# A helical minibinder against an SRPBCC family protein

The starting design was a 94-residue minibinder of three helices, modelled against an SRPBCC family protein from Nocardiopsis. All structures, gains, losses and ties described here were computed, not measured.

Target sequence: MADITVAIDVEVPCRVAYDQWSRFEEWPDFMPDLKGLERPNDVHLRWIITVDGRPVPFDDVITQQVPGDRIAWRTADGDTGHTGLVTFRPTGESSCRITFQLTTFPEGAAEQFGDQPGVEKGRAVRILRNFKKHIESTWRPPV

Starting design: DDRDRRRREREERRALARLQRYIRRLYALLFTNLFTDNRESLRRHRRIAARIYREAMDVIRDFRRRSHSREARRRVDEAERIIDRAYRTLRRQR

Structure prediction before any mutation:
Amino acid sequence: MADITVAIDVEVPCRVAYDQWSRFEEWPDFMPDLKGLERPNDVHLRWIITVDGRPVPFDDVITQQVPGDRIAWRTADGDTGHTGLVTFRPTGESSCRITFQLTTFPEGAAEQFGDQPGVEKGRAVRILRNFKKHIESTWRPPV
Amino acid sequence: DDRDRRRREREERRALARLQRYIRRLYALLFTNLFTDNRESLRRHRRIAARIYREAMDVIRDFRRRSHSREARRRVDEAERIIDRAYRTLRRQR
């Protein structure tokens, strides 16, 4: 079970939402607390986070990339860290439901985190709202 | 001698590998906290971090009870600083 699960509906086709989401280098535009993101290659994600005032790289790899459908990624090293999943489901010709899930397994197994995760209302929801606002302001339906 | 040196080197590699694993675990919590300000989640993450910290300090303490190369000592000192900074950051997130 994921530590964080949030969903949002956007008024763009799934492929449009997927394409924007897959531009990981643009994520600091939606996540002000993220200092940066680098792409050493097509599957490597290097997050730059702040730890005690210092920038620190944190490495993930993309494990699934299905255009218009889903992107999955996880910590690059070992069996600890996190797994991320975003899925895109059509809700109309020009509308899509985005579901974002993050699972953290600092002890090596996702099954070992404690009580059932609560409904996420804070930061992840705001990130998705920022993303929604961005893609809906920039996309135009074809005539 | 060579046998003792090889044993010491294996012990050093094992300790450093454990410390790196603890660092990755702390960083995973820090990364997840980028996506949540849920108080219950943050409290849970602080509890997990405290356990990781105690285990890491036990590894460091055991390492320092034995004689090791200057390079291994330097790397353990560096790992300790990284672990301290990560844990301090996680403790402040409420």
């Amino acid at each position: 079970m994921a530590d964080i699960t949030v969903a949002i509906d956007v008024e763009v086709p799934c492929r449009v939402a997927y394409d924007q989401w897959s531009r990981f280098e643009e994520w600091p535009d939606f996540m002000p607390d993220l200092k940066g993101l680098e792409r050493p290659n097509d599957v490597h994600l290097r997050w730059i986070i702040t730890v005690d005032g210092r920038p620190v790289p944190f490495d993930d790899v993309i494990t699934q990339q299905v255009p218009g459908d889903r992107i999955a990624w996880r910590t690059a090293d070992g069996d600890t860290g996190h797994t991320g999943l975003v899925t895109f489901r059509p809700t109309g010709e020009s509308s899509c439901r985005i579901t974002f899930q993050l699972t953290t397994f600092p002890e090596g197994a996702a099954e070992q985190f404690g009580d059932q995760p609560g409904v996420e209302k804070g930061r992840a929801v705001r990130i998705l709202r920022n993303f929604k606002k961005h893609i809906e302001s920039t996309w135009r339906p074809p005539v | 001698d060579d046998r003792d040196r090889r044993r010491r080197e294996r012990e050093e590699r094992r300790a450093l590998a454990r410390l790196q694993r603890y660092i990755r675990r702390l960083y995973a919590l820090l990364f997840t906290n980028l996506f949540t300000d849920n108080r219950e989640s943050l409290r849970r993450h602080r509890r997990i971090a405290a356990r990781i910290y105690r285990e890491a300090m036990d590894v460091i303490r055991d390492f320092r009870r034995r004689s090791h190369s200057r390079e291994a000592r330097r790397r353990v000192d560096e790992a300790e600083r990284i672990i301290d900074r990560a844990y301090r950051t996680l403790r402040r997130q409420r």

The binder's first helix laid Tyr27, Leu30, Phe31 and Phe35 against a largely hydrophobic surface that included target Val51, Phe58, Phe100 and Leu102. In the following loop, binder Thr36 and Asp37 met target Glu120 and Arg126. The second helix touched target Pro106 and Glu107, while arginines of the third gathered around target Asp52.

## Asp37 to Tyr

Swapping Asp37 to Tyr was predicted to make the binder hold its target far less well. In the loop after the first helix, the aspartate had formed a salt bridge with target Arg126, close to the like-charged Glu120. Tyrosine instead lay against target Gly122 and Arg123, and binder Thr36 lost its hydrogen bond to target Glu120. The bulky ring may have disturbed the seating of the loop, and the swap was dropped.

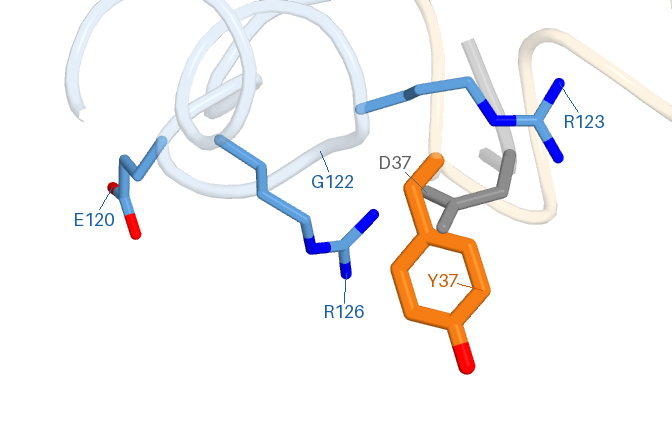
Asp37 to Tyr, with the old side chain gray, the new one orange, and target Glu120, Gly122, Arg123 and Arg126 blue. Dashes in these pictures mark polar contacts in a single prediction; the text counts only contacts that most of the models share.

## Ile48 to Pro

Ile48 to Pro weakened predicted affinity and was not kept. Isoleucine had reached from the second helix to target Pro106, whereas proline found no lasting partner, and binder Thr32 and Thr36 also lost contacts. Proline lacks the backbone amide hydrogen that a helix uses for bonding, so distortion may have compounded the lost packing.

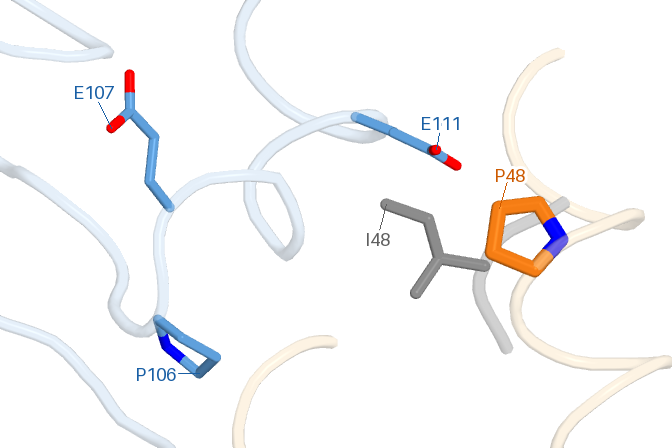
Ile48 to Pro, with target Pro106, Glu107 and Glu111.

## Phe35 to Lys

The Phe35 to Lys mutant performed far worse in the calculations than the best design so far. At the end of the first helix, phenylalanine had nestled among target Met31, Phe100, Leu102 and Ile127. The mutant could not be placed reliably, so its contacts were unknown, but burying a charge in this oily pocket would probably be costly. Phenylalanine stayed.

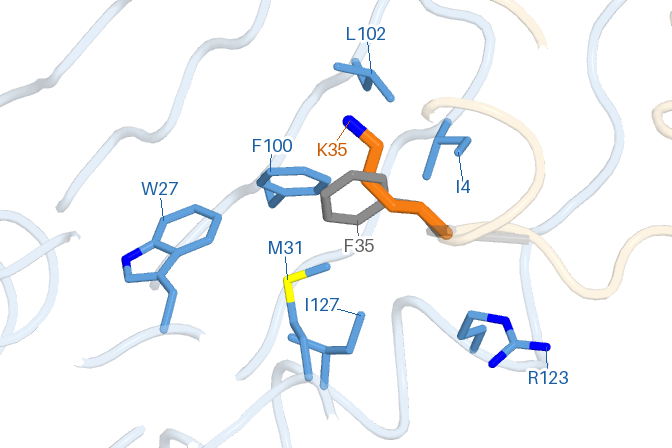
Phe35 to Lys, laid onto the earlier design's pose, with target Ile4, Trp27, Met31, Phe100, Leu102 and Ile127.

## Arg88 to Lys

Arg88 to Lys seemed inconsequential for modelled binding, and arginine was retained. Its salt bridge from the third helix to target Asp52 gave way to simple packing by lysine. Binder Arg92 also paired with that aspartate, which may have cushioned the change.

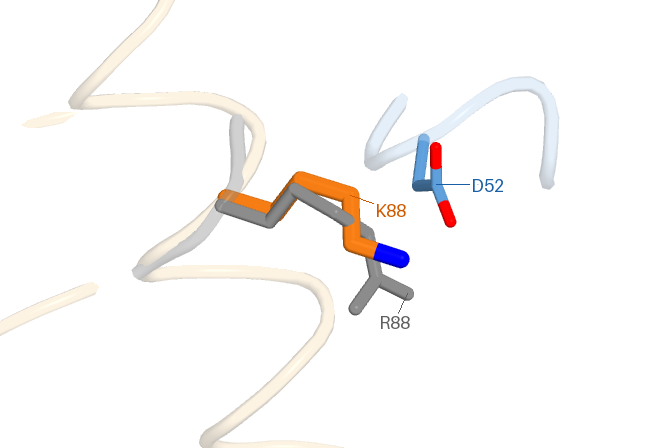
Arg88 to Lys, with target Asp52.

## Arg44 to Tyr

With Arg44 to Tyr, the binder was expected to bind much as before. This second-helix arginine had only grazed target Asp3 and Phe113, while tyrosine settled against Phe113. Aromatic rings often pair well, but the added contact brought no clear advantage, and the swap was set aside.

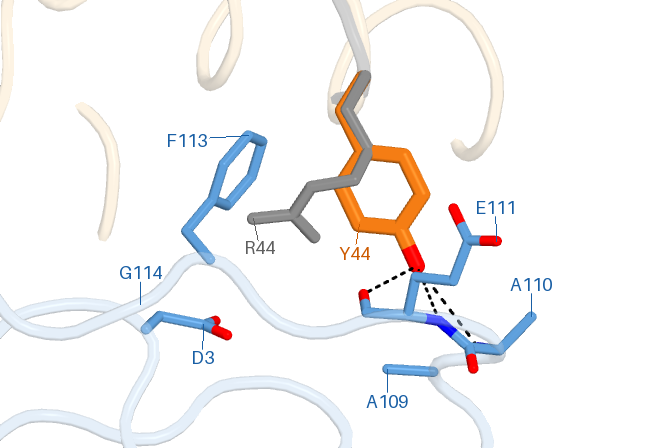
Arg44 to Tyr, with target residues including Asp3, Glu111 and Phe113.

## Asp37 to Ser

Asp37 to Ser left computed affinity about where it was and was not adopted. Serine gave up the salt bridge to target Arg126 and merely brushed Gly122 and Arg123, but it also removed a negative charge from beside target Glu120. These effects may have cancelled. Since the bridge proved dispensable here, the earlier tyrosine had more likely suffered from its size.

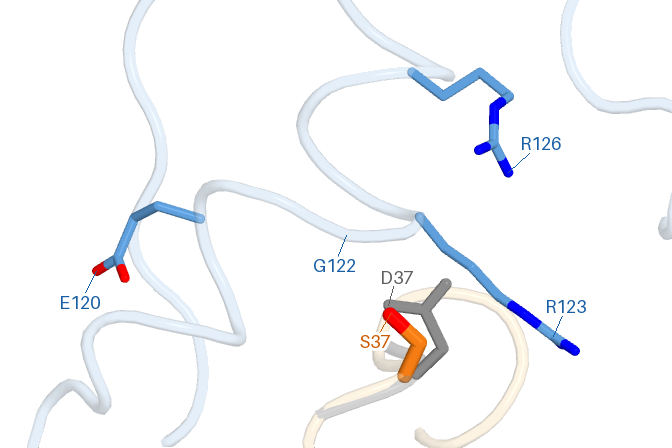
Asp37 to Ser, with target Glu120, Gly122, Arg123 and Arg126.

## Tyr27 to Ile

The Tyr27 to Ile mutant was modelled as on par with the best design so far, so tyrosine remained. Both side chains reached from the first helix to target Val56 and Phe58. This patch apparently needed hydrophobic cover more than an aromatic ring or a hydroxyl.

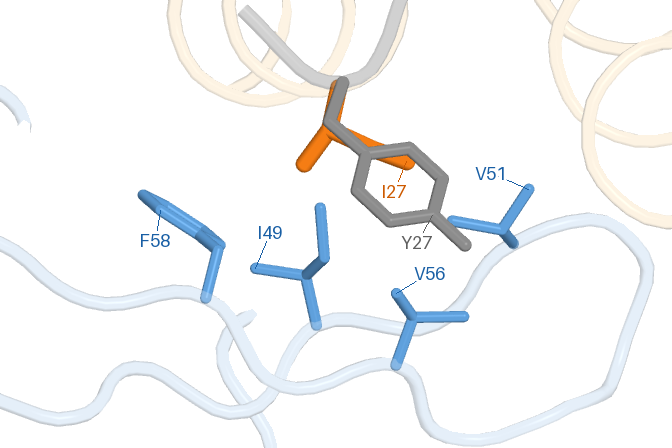
Tyr27 to Ile, with target Ile49, Val51, Val56 and Phe58.

## Arg24 to Gln

Arg24 to Gln appeared favorable to predicted binding, and this mutant became the best design so far. The first-helix arginine had rested against target Asp77, whereas glutamine only skimmed target Phe58, Asp59, Asp77 and Thr80.

Elsewhere, binder Tyr27 gained packing with target Val51, Ala28 shifted from target Gly81 to Phe58, and His45 formed a hydrogen bond to target Asp3, although Thr32 lost packing with target Thr104. Removing the long, charged side chain may have let the helix settle better on the hydrophobic surface.

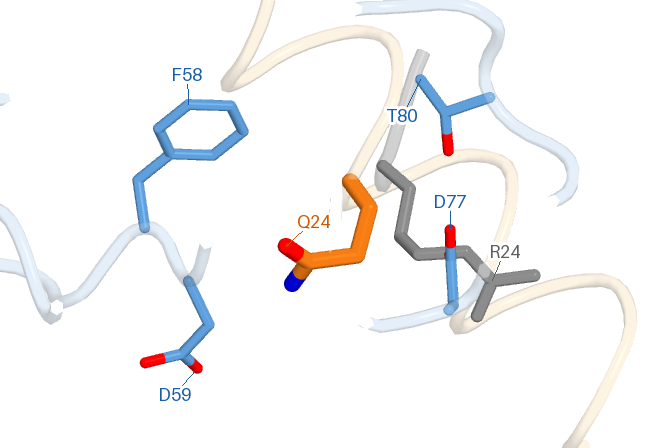
Arg24 to Gln, with target Phe58, Asp59, Asp77 and Thr80.

## Ser41 to Thr

Adding Ser41 to Thr made no real difference to how the design was predicted to bind. Serine, in the second helix, had faintly touched target Phe113, and threonine touched target Asp3 just as faintly. The extra methyl group seemed to find little use and was not kept.

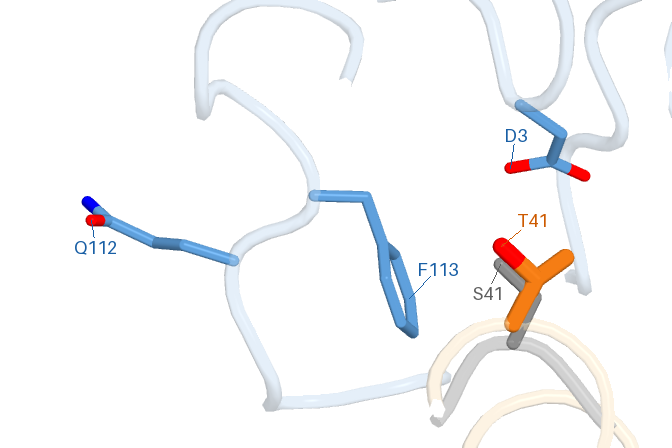
Ser41 to Thr, with target Asp3, Gln112 and Phe113.

## Gln24 to Leu

Gln24 to Leu left modelled affinity essentially unchanged, and glutamine was carried forward. Leucine likewise made only glancing contact with target Phe58, Asp77 and Thr80. Binder Arg25 gained a salt bridge to target Glu107, while the recently gained packing of Tyr27 and Ala28 disappeared. The tie suggested that the earlier benefit owed more to removing arginine than to glutamine itself or those particular contacts.

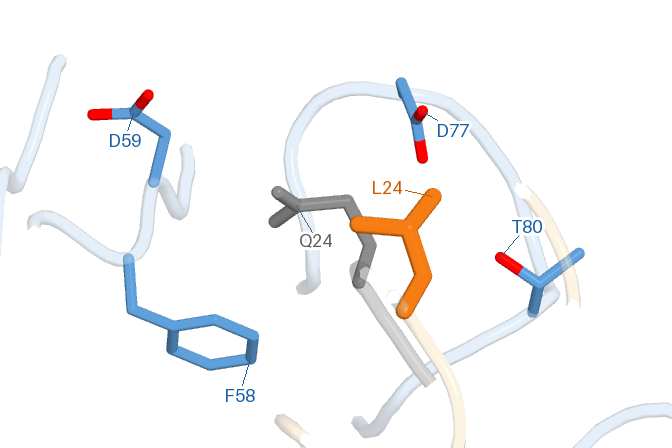
Gln24 to Leu, with target Phe58, Asp59, Asp77 and Thr80.

## Phe35 to Tyr

The Phe35 to Tyr mutant fared worse in prediction than the best design so far and was discarded. Tyrosine kept contact with target Ile4 and Ile127 but left Met31, Phe100 and Leu102, forming a hydrogen bond to target Asp33. The backbone hydrogen bond with target Ala124 was also lost. The hydroxyl's need for a polar partner probably drew the ring from its hydrophobic seat.

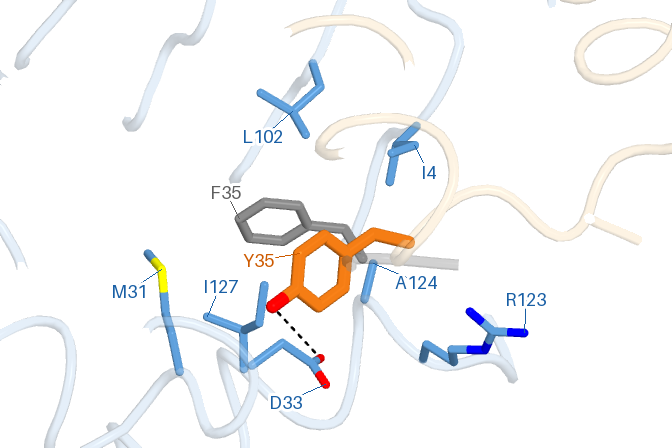
Phe35 to Tyr, with target Ile4, Met31, Asp33, Leu102, Arg123, Ala124 and Ile127.

## Thr36 to Leu

Thr36 to Leu appeared unfavorable to computed binding, so threonine stayed. Both residues packed from the loop against target Ile4, but leucine could not keep threonine's hydrogen bond to target Glu120. A new backbone hydrogen bond to target Arg123 apparently did not compensate, suggesting that a small polar side chain suited this spot better.

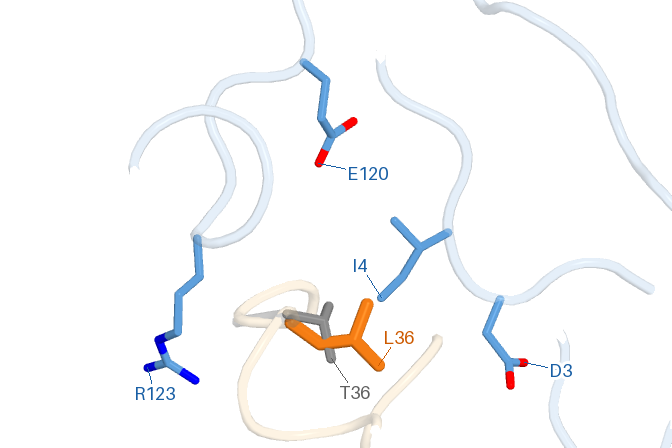
Thr36 to Leu, with target Asp3, Ile4, Glu120 and Arg123.

## Leu30 to Val

Leu30 to Val was predicted to make the binder bind better, and it joined Gln24 in the best design so far. Leucine had reached from the first helix to target Val51, while valine met both Ile49 and Val51. Binder Thr89 also gained packing with target Val51, and Arg94 a backbone hydrogen bond to target Arg123. The shorter side chain, branched close to the backbone, may have allowed a snugger fit against this target strand.

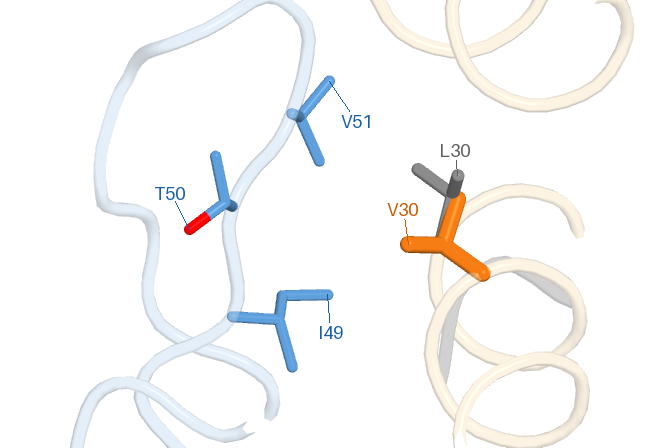
Leu30 to Val, with target Ile49, Thr50 and Val51.

## Arg64 to Gln

Arg64 to Gln had no appreciable effect on predicted affinity and was not retained. Neither residue at this second-helix position kept contact with the target, consistent with a charge that mattered little to recognition.

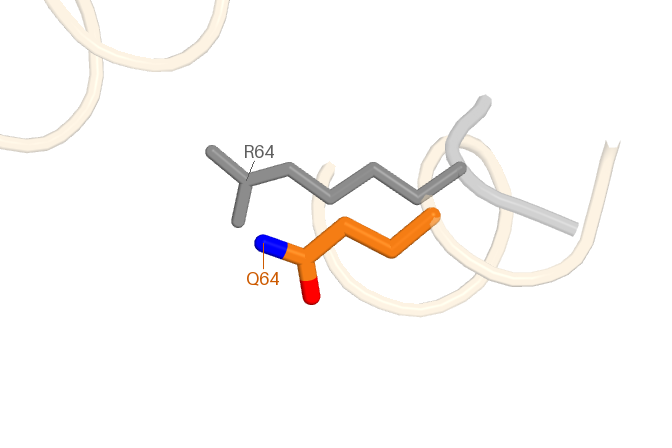
Arg64 to Gln, with no target residue near enough to draw.

## His45 to Arg

The His45 to Arg mutant came out level with the best design so far in the calculations, and histidine remained. Arginine turned a marginal contact between the second helix and target Asp3 into a salt bridge, while binder Leu34 lost its packing with target Met31. That loss, or the cost of stripping water from the charges, may have offset the bridge.

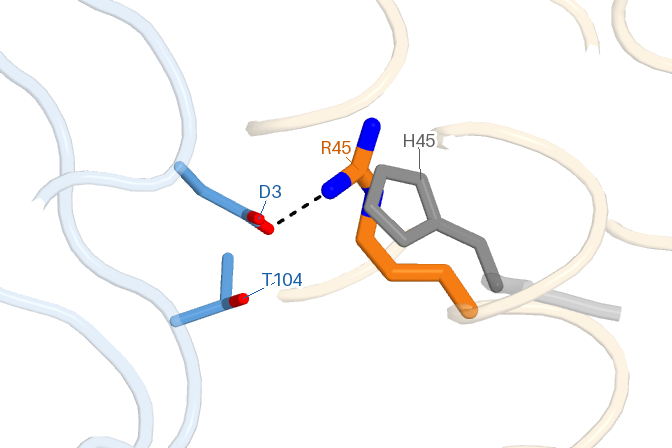
His45 to Arg, with target Asp3 and Thr104.

## Phe31 to Ile

Phe31 to Ile seemed neutral for modelled binding and was not taken forward. From the first helix, isoleucine preserved contact with target Trp47, Phe58 and His82 and exchanged Leu102 for Ile49. Binder Phe35 picked up target Trp47, while Val30 lost target Val51. This part of the hydrophobic core appeared able to repack around a different nonpolar shape.

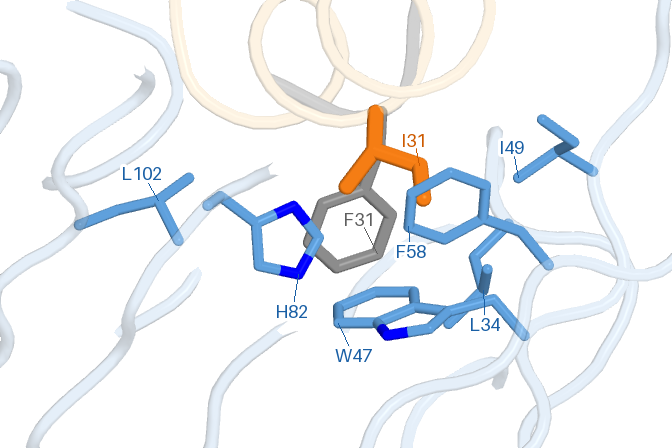
Phe31 to Ile, with target Leu34, Trp47, Ile49, Phe58, His82 and Leu102.

## Asn38 to Asp

After Asn38 to Asp, the binder was expected to bind no differently, and asparagine was kept. Unlike its loop neighbors Thr36 and Asp37, this position had no stable target partner in either form, which probably explained its tolerance of an added charge.

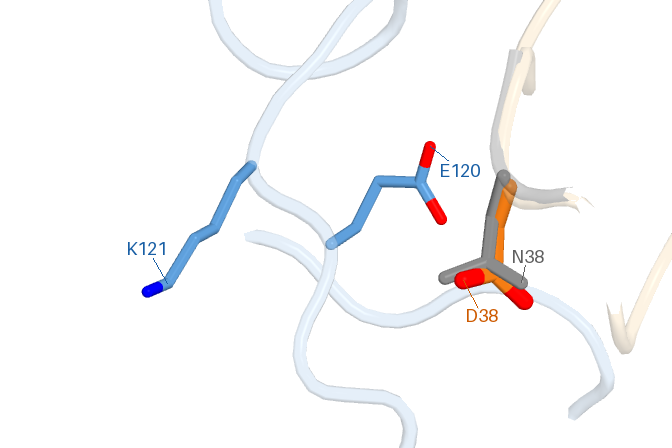
Asn38 to Asp, with target Glu120 and Lys121.

## Arg3 to Asp

Swapping binder Arg3 to Asp left computed affinity much the same and was not adopted. The charge reversal lay near the start of the first helix, where neither side chain engaged the target.

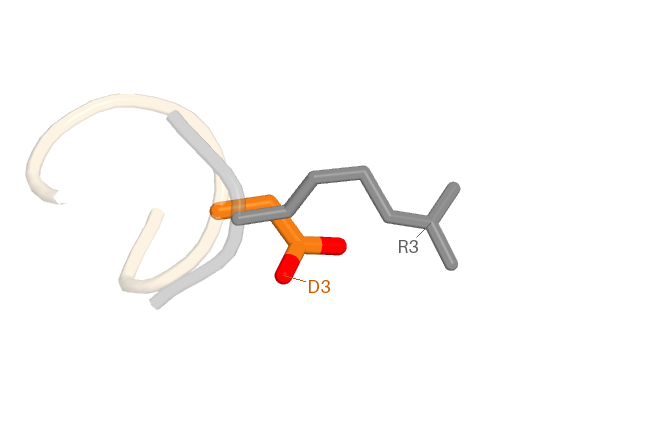
Arg3 to Asp, with the old binder laid onto the new pose and no target residue near enough to draw.

## The final design

The best design overall carried Arg24 to Gln and Leu30 to Val. It was predicted to bind far better than the starting design, with a confidently modelled interface.

Final design: DDRDRRRREREERRALARLQRYIQRLYALVFTNLFTDNRESLRRHRRIAARIYREAMDVIRDFRRRSHSREARRRVDEAERIIDRAYRTLRRQR

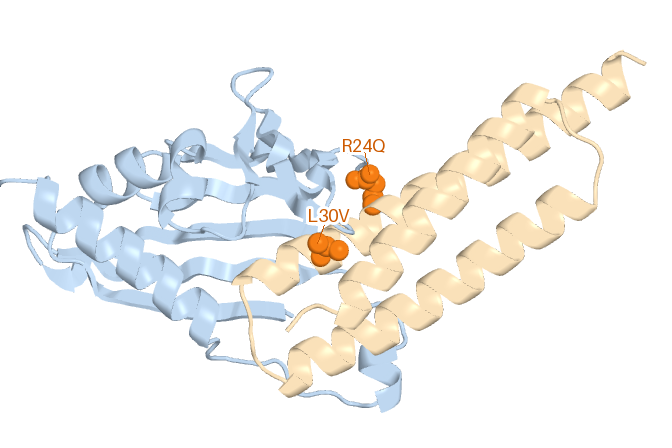
The whole final complex, with the target pale blue, the binder pale orange, and the changed side chains Gln24 and Val30 as orange spheres.

## What this target wants from a binder

The predictions favored a hydrophobic face on the first helix, anchored by Phe35 among target Met31, Phe100, Leu102 and Ile127. Binder positions 27 and 31 accepted either their original aromatic residues or isoleucine. Position 30 did better with compact valine against target Ile49 and Val51, and position 24 with uncharged glutamine or leucine.

Around that core, the models favored threonine at binder position 36, a small residue such as aspartate or serine at 37, and isoleucine at 48 against target Pro106. Basic residues of the third helix faced target Asp52, with lysine serving as well as arginine at 88. Extra contacts from positions 44 and 45 brought no clear predicted gain.

The choices to avoid, by these predictions, were lysine at 35 and tyrosine at 37 above all, along with tyrosine at 35, leucine at 36, proline at 48 and arginine at 24.